Substitutions in a minibinder against a Streptomyces N-acetyltransferase

The target, an N-acetyltransferase from Streptomyces or possibly one domain of it: MPASPTPAPTPTVTPPAPLTTDRLLLRAVHRGDLAAVTRLWTDPEVRHHLGGPVTEPVIRIRQRRIVGAAGCHAVIRAEDDVLLGLVTVEPGARNGETEVSYQFLPEHWGKGYAREAVGAVVARVLEGTPSVVALTQEANHRSRRLLEAVGLEHAESFVEWDARQVLYRIRRG

The starting binder, 66 residues long: EKTPEELFQEAERYVRAVVRSDGGQFYIKAFRKMSPELKEAILEVLKEEGEDFDPLLKMLEEAMKR

A model of the two together, with the target as the first chain:
């Protein structure tokens, strides 16, 4: 058997390089972002399909670790520098595949920002890895429509942590 | 029956999910329903993560009490 070539480098766990889109700057999380980011962990509308507000011990862990966190993109609206949400990339998180996750503040829903941000991040990650996956609850129809619009396809359904989950995947084409 | 490796992988996925905001209150409820073997694997993973995780470890240990 010939030796397999070394795989292309996976997306790194270092702070993300900036990425720009038509309306957005995606950059590392800064200390000034903490209030808006903490809202993503506590806002009932954001958390509706994520098991409710994050518990206080976990909020403190995240606040200490989120500034400059590897793979974590603050999604910034370029015109006024407002934080809209987060997009996070975790290499190897799901059976060796790279997983993307995202959360956006409710006042910024319905304007195409999530599709624009997640699409840009997924495209960049696919330059360095053969596939990207995302996990969401089966009942989270907004998230499922977003993933489909970005180009991910439903791959698996299962129960995990007492909730029906769906896994979406996109492969480098 | 899950192998020790499968239990450890499942425990790592749970801890990652809790830390990443995916679980909120939901993961405490799920933890209570887990097998004793998986619960112990999760606590072991948390102990290995270090002092920053001690409050979460304590919260889950309290969730195990009868």
């Amino acid at each position: 058997m010939p030796a397999s070539p070394t795989p292309a480098p996976t997306p790194t766990v270092t702070p993300p390089a900036p990425l720009t889109t038509d309306r957005l700057l995606l950059r590392a999380v800064h200390r000034g972002d903490l209030a808006a980011v903490t809202r993503l962990w506590t806002d009932p509308e954001v958390r509706h399909h994520l098991g409710g507000p994050v518990t206080e011990p976990v909020i403190r862990i995240r606040q200490r670790r989120i500034v400059g966190a590897a793979g974590c993109h603050a999604v910034i609206r370029a015109e006024d520098d407002v934080l809209l949400g987060l997009v996070t990339v975790e290499p190897g998180a799901r059976n060796g595949e790279t997983e993307v996750s995202y959360q956006f503040l409710p006042e910024h829903w319905g304007k195409g920002y999530a599709r624009e941000a997640v699409g840009a991040v997924v495209a960049r990650v696919l330059e360095g890895t053969p596939s990207v996956v995302a996990l969401t609850q089966e009942a989270n129809h907004r998230s499922r429509r977003l993933l489909e619009a970005v180009g991910l396809e439903h791959a698996e359904s299962f129960v995990e942590w007492d909730a029906r989950q769906v896994l979406y995947r996109i492969r480098r084409g | 029956e899950k192998t020790p490796e499968e239990l450890f992988q499942e425990a790592e996925r749970y801890v990652r999910a809790v830390v990443r905001s995916d679980g909120g209150q939901f993961y405490i409820k799920a933890f209570r329903k887990m097998s004793p073997e998986l619960k112990e694997a999760i606590l072991e993973v948390l102990k290995e993560e270090g002092e920053d995780f001690d409050p979460l470890l304590k919260m889950l240990e309290e969730a195990m009490k009868r």

The target site included helix residues R47, P57, V58, I61, R62, R64 and R65, strand residues E90, E99, S101, Q103 and L135, and loop residues L50 through T55, R94, W161 and D162. All structures and effects here were computed, and none was measured experimentally. Each trial changed the binder and was compared with the working design, the best so far. That was initially the starting binder, which could not be placed reliably on the target.

Trial 1 combined R to H at position 16 and A to E at position 17, in helix 1, with D to F at position 52, in helix 4. Predicted binding was reduced. Neither version had a reliable pose, so contacts could not explain it.

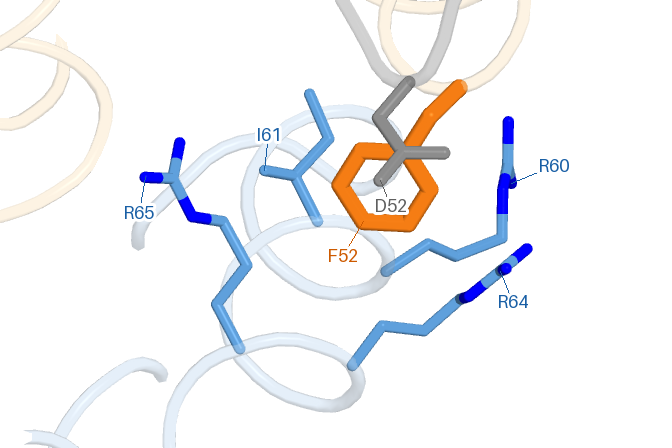
D to F at position 52 near target I61, R64 and R65, with the old side chain gray, the new one orange and target residues blue. In every panel, a dashed line is a polar contact in that particular model; the description keeps to bonds found in a majority of the models.

Trial 2, F to N at position 26 in helix 2, was predicted to strengthen binding and became the working design. The binder now had a defined pose, though its N26 only grazed target G51. Removing a bulky ring may have let the helix settle, but that slight contact explained little.

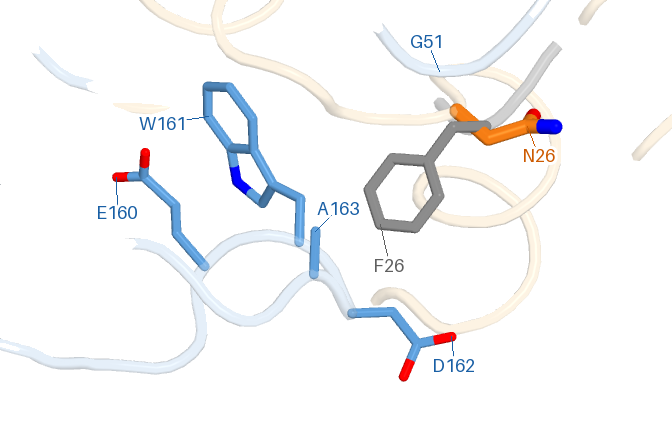
F to N at position 26 near target G51, W161 and D162.

Trial 3 changed V to E at position 19 in helix 1, and predicted binding fell. The valine had rested against target I61, with a backbone hydrogen bond to target R62. With glutamate the pose became uncertain, perhaps because a charge suited that hydrophobic contact poorly.

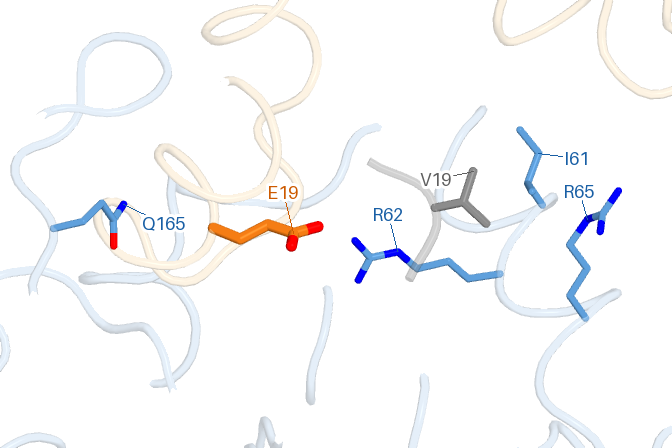
V to E at position 19, laid onto the earlier pose, near target I61 and R62.

Trial 4 made V to S at position 19, D to I at position 52 and F to Y at position 53. Together they were predicted to weaken binding, and no dependable pose remained. Binder D52 had formed a salt bridge with target R64, while binder V19 and F53 had shared target I61, with F53 also against target R65. Any of the substitutions could have been responsible.

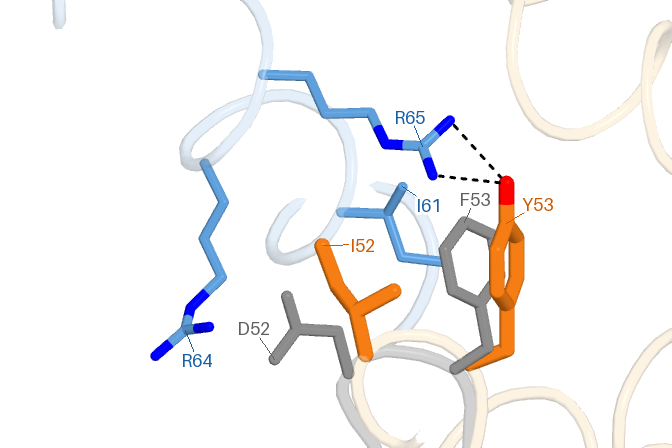
D to I at position 52 and F to Y at position 53 near target I61, R64 and R65.

In trial 5, Y to K at position 27, A to I at position 30 and D to E at position 52 left predicted binding about the same. In a shifted pose, binder K27 reached target W161, binder I30 added contact with target D162, and the salt bridge from position 52 moved from target R64 to R65. Losses elsewhere may have offset the gains, and the working design stayed.

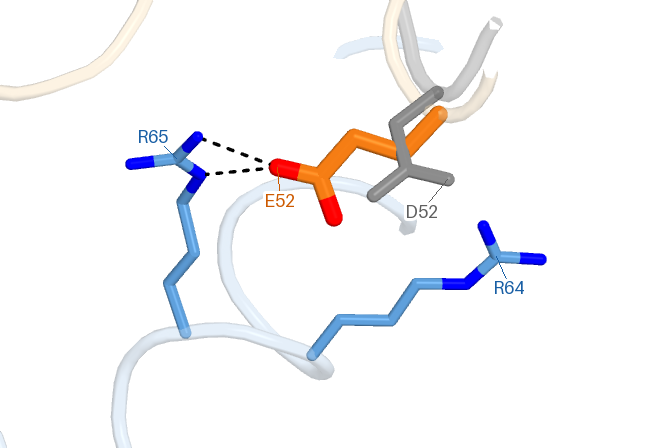
D to E at position 52 near target R64 and R65.

Trial 6 paired R to G at position 20 in helix 1 with G to P at position 23 in the following loop. Predicted binding was essentially unchanged, and neither was kept. The arginine's salt bridge to target E90 disappeared, but the proline met target W161, and the repositioned binder backbone gained hydrogen bonds to target R47, L50 and G51, possibly compensating.

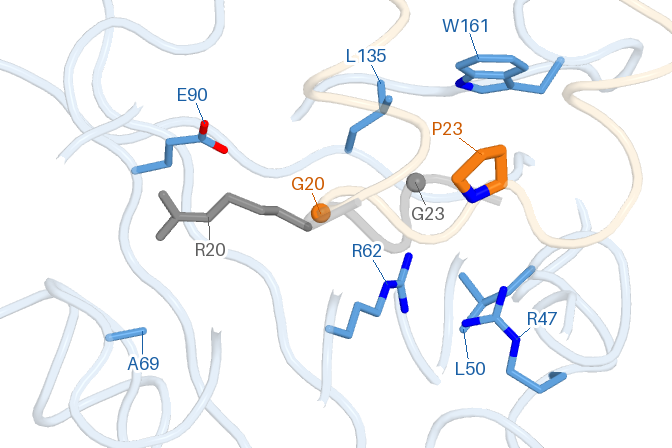
R to G at position 20 and G to P at position 23 near target R62, E90 and W161.

Trial 7, F to D at position 53, was predicted to weaken binding greatly. The ring had lain against target I61 and R65, and without it the binder could not be placed reliably. Even beside an arginine, this position seemed to need nonpolar bulk more than a negative charge.

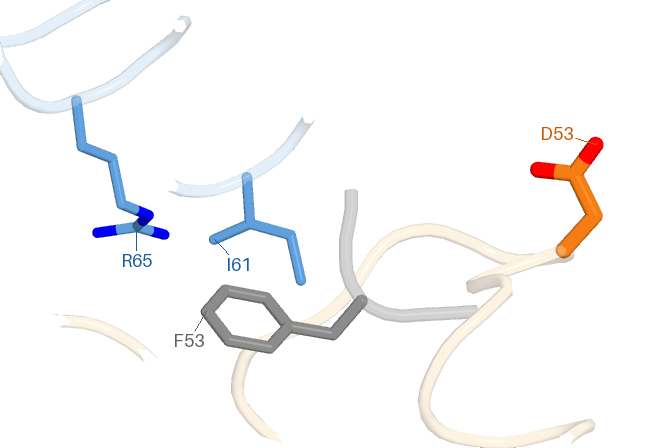
F to D at position 53, laid onto the earlier pose, near target I61 and R65.

Trial 8 introduced A to W at position 30 and L to I at position 56, with little effect on predicted binding. The tryptophan kept alanine's contact with target W161 and added a hydrogen bond to target D162. The isoleucine, in helix 4, held target I61 but lost V58 as the binder moved. This apparently even trade was not carried forward.

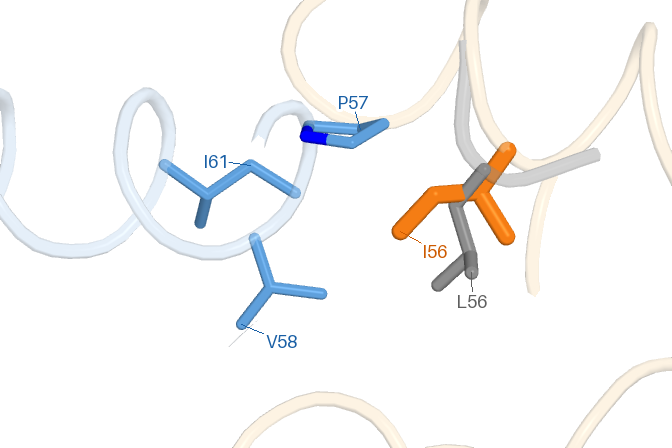
L to I at position 56 near target P57, V58 and I61.

Trial 9 combined D to W at position 52 with F to D at position 53, and predicted binding dropped sharply. The acid that paired with target R64 and the ring that covered target I61 were both gone, as was any clear pose. The aspartate alone had done similar damage, so the tryptophan's effect was unknown.

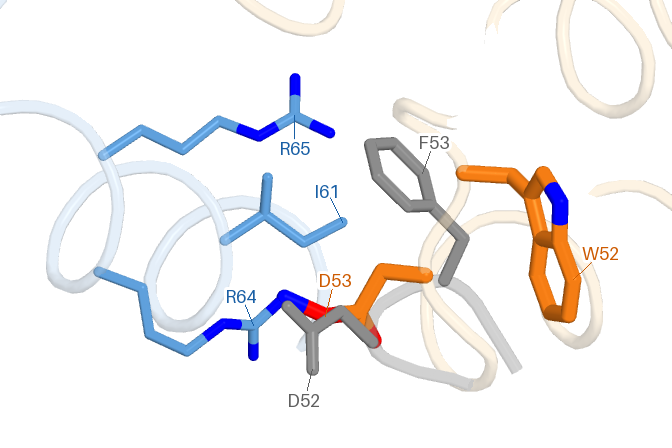
D to W at position 52 and F to D at position 53 near target I61, R64 and R65.

With G to H at position 23 and D to E at position 52, trial 10 improved predicted binding and became the working design. The binder shifted, and histidine lay against target W161 and hydrogen-bonded to it, where glycine had offered only a backbone bond to target Q165. The longer glutamate bridged both target R64 and R65. Both changes made chemical sense, but neither was tested alone.

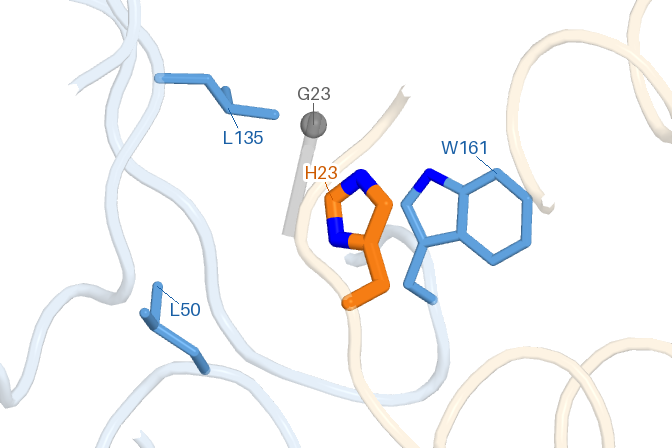
G to H at position 23, with the old binder laid onto the new pose, near target L50, L135 and W161.

Trial 11, R to S at position 20 with I to V at position 28, was predicted to weaken binding. Serine only brushed target E90, arginine's salt-bridge partner, and valine lost isoleucine's faint contact with target T55. New packing elsewhere, against target V58 and G51, apparently did not make up the difference.

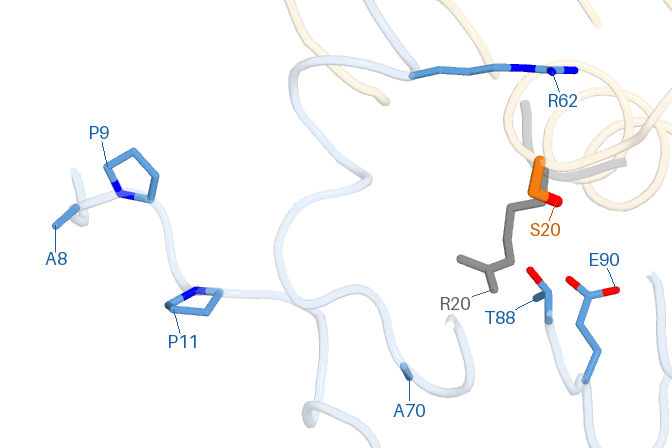
R to S at position 20 near target R62 and E90.

Trial 12 changed V to Q at position 19, which greatly reduced predicted binding. The valine's contact with target I61 gave way to an uncertain pose. Glutamine is neutral, so charge alone could not explain this position's sensitivity. Every replacement tried was polar, suggesting a need for a hydrophobic side chain.

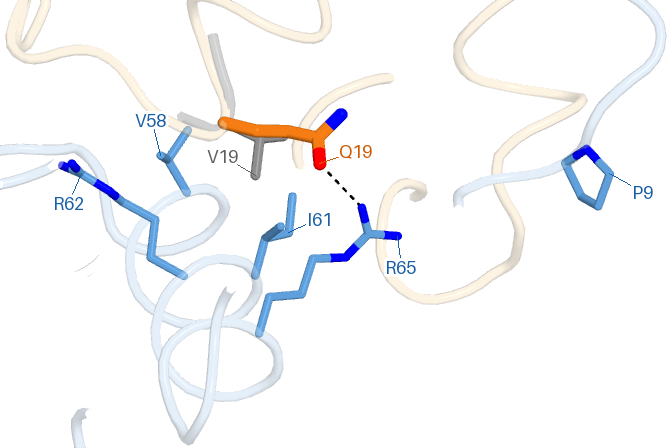
V to Q at position 19 near target I61 and R62.

In trial 13, D to V at position 22 in the loop lowered predicted binding. Aspartate had formed salt bridges with target R47 and R62 and a hydrogen bond to target Q103. Valine nestled against target L50, S101 and Q103, with a backbone bond to R47, but the binder moved and its H23 lost target W161. In this setting, the packing seemed not to repay those losses.

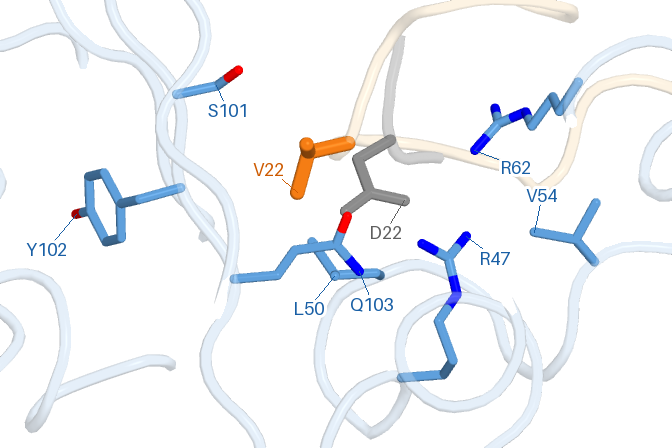
D to V at position 22 near target R47, L50, R62 and Q103.

Trial 14 made R to Y at position 16, H to G at position 23 and F to I at position 53. Predicted binding was much reduced. Tyrosine reached target E90, but glycine gave up target W161 for backbone bonds to target R47 and R62, and isoleucine touched target I61 without reaching R65. Binder V19 also lost target I61. The two lost rings were plausible causes, though neither was isolated.

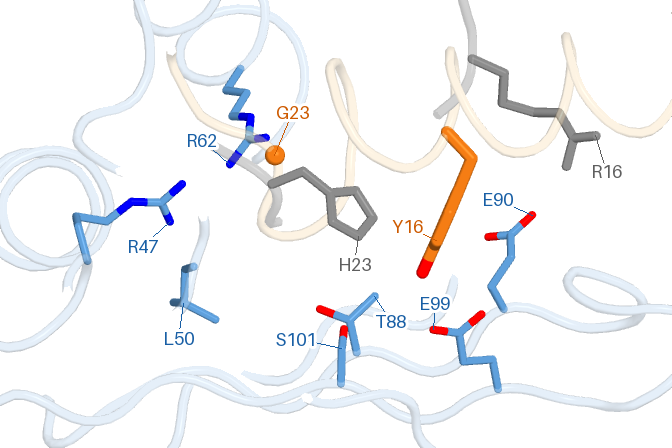
H to G at position 23 and R to Y at position 16 near target R47, R62 and E90.

Trial 15, R to S at position 20 alone, was predicted to weaken binding. The salt bridge to target E90 became a hydrogen bond, probably a poorer link in this pose.

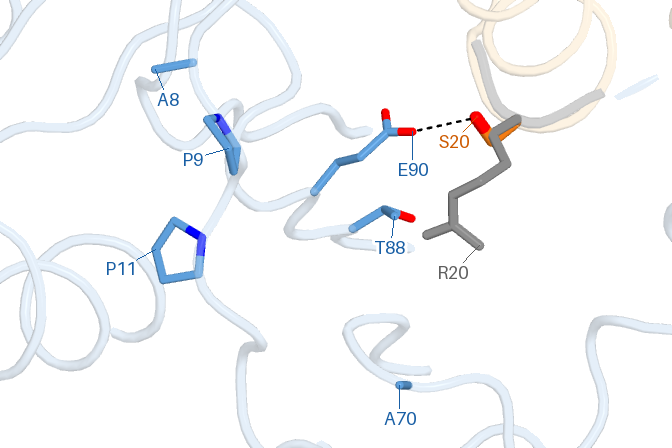
R to S at position 20 near target T88 and E90.

Trial 16 changed helix 1 with E to D at position 12, R to Y at position 16 and A to G at position 17. Predicted binding barely moved, and the working design stayed. Neither acid held the target consistently. Tyrosine gained packing against target P7 and A8 and a hydrogen bond to target E90, while glycine loosened alanine's contact with target W161, perhaps cancelling the gain.

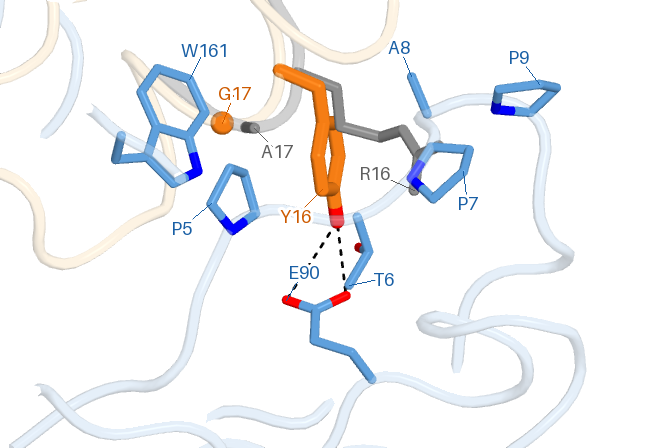
R to Y at position 16 and A to G at position 17 near target P7, A8, E90 and W161.

Trial 17, R to H at position 16, left predicted binding about level and was not kept. Arginine had only skimmed target A8, whereas histidine hydrogen-bonded to target E90, a bond that seemed to add little.

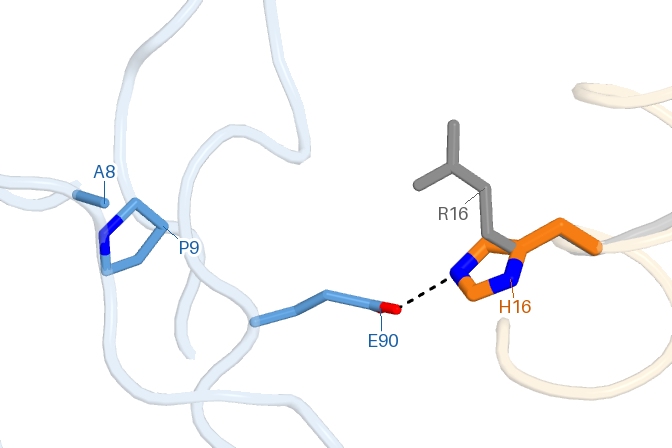
R to H at position 16 near target A8 and E90.

Trial 18 combined R to S at position 20, D to V at position 22 and P to G at position 55 in helix 4. It was predicted to strengthen binding greatly and became the working design. The salt bridges from positions 20 and 22 were lost, valine sat against target L50, S101 and Q103, and glycine made lighter contact with target P57 than proline had. The binder settled differently, its helix 1 leaving target W161, its H23 gaining target L135 and its Q25 meeting target G51 and P53. Serine and valine had each been unfavorable alone, so the gain may have come from the glycine or from the substitutions jointly permitting this pose.

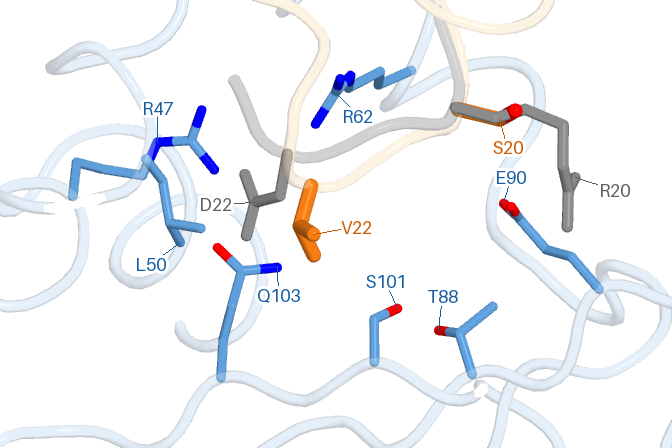
D to V at position 22 and R to S at position 20 near target R47, L50, E90 and Q103.

That design, carrying the substitutions from trials 2, 10 and 18, was the overall best, with a confidently modelled interface and far better predicted binding than the start: EKTPEELFQEAERYVRAVVSSVHGQNYIKAFRKMSPELKEAILEVLKEEGEEFDGLLKMLEEAMKR

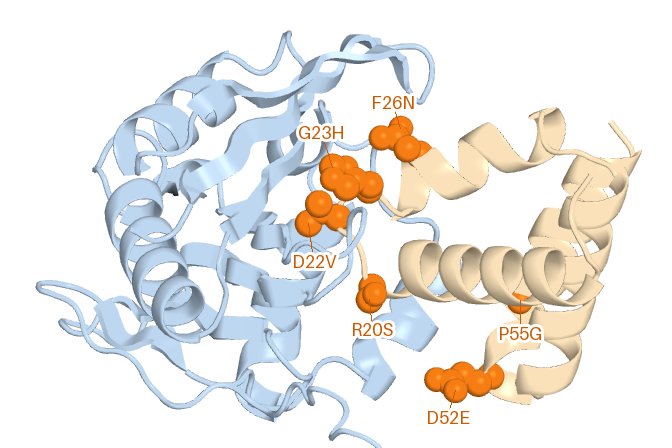
The final complex, with the target pale blue, the binder pale orange and side chains that differ from the start as orange spheres.

Against this target, the predictions favored hydrophobic cover for target I61, supplied by binder V19, F53 and L56, and a glutamate at binder position 52 to pair with target R64 and R65. Around target W161 they favored binder H23 with N26 and Y27, and binder K33 paired with target D162. Binder Q25 lay along target G51 to T55, while backbone hydrogen bonds from binder positions 18, 19 and 21 held target R62. Small side chains at binder positions 20 and 55, with valine at 22, were favored as a set. The predictions argued against making that serine or valine substitution alone, restoring phenylalanine at binder position 26, placing polar residues at 19, or replacing the ring at 53 with an acid.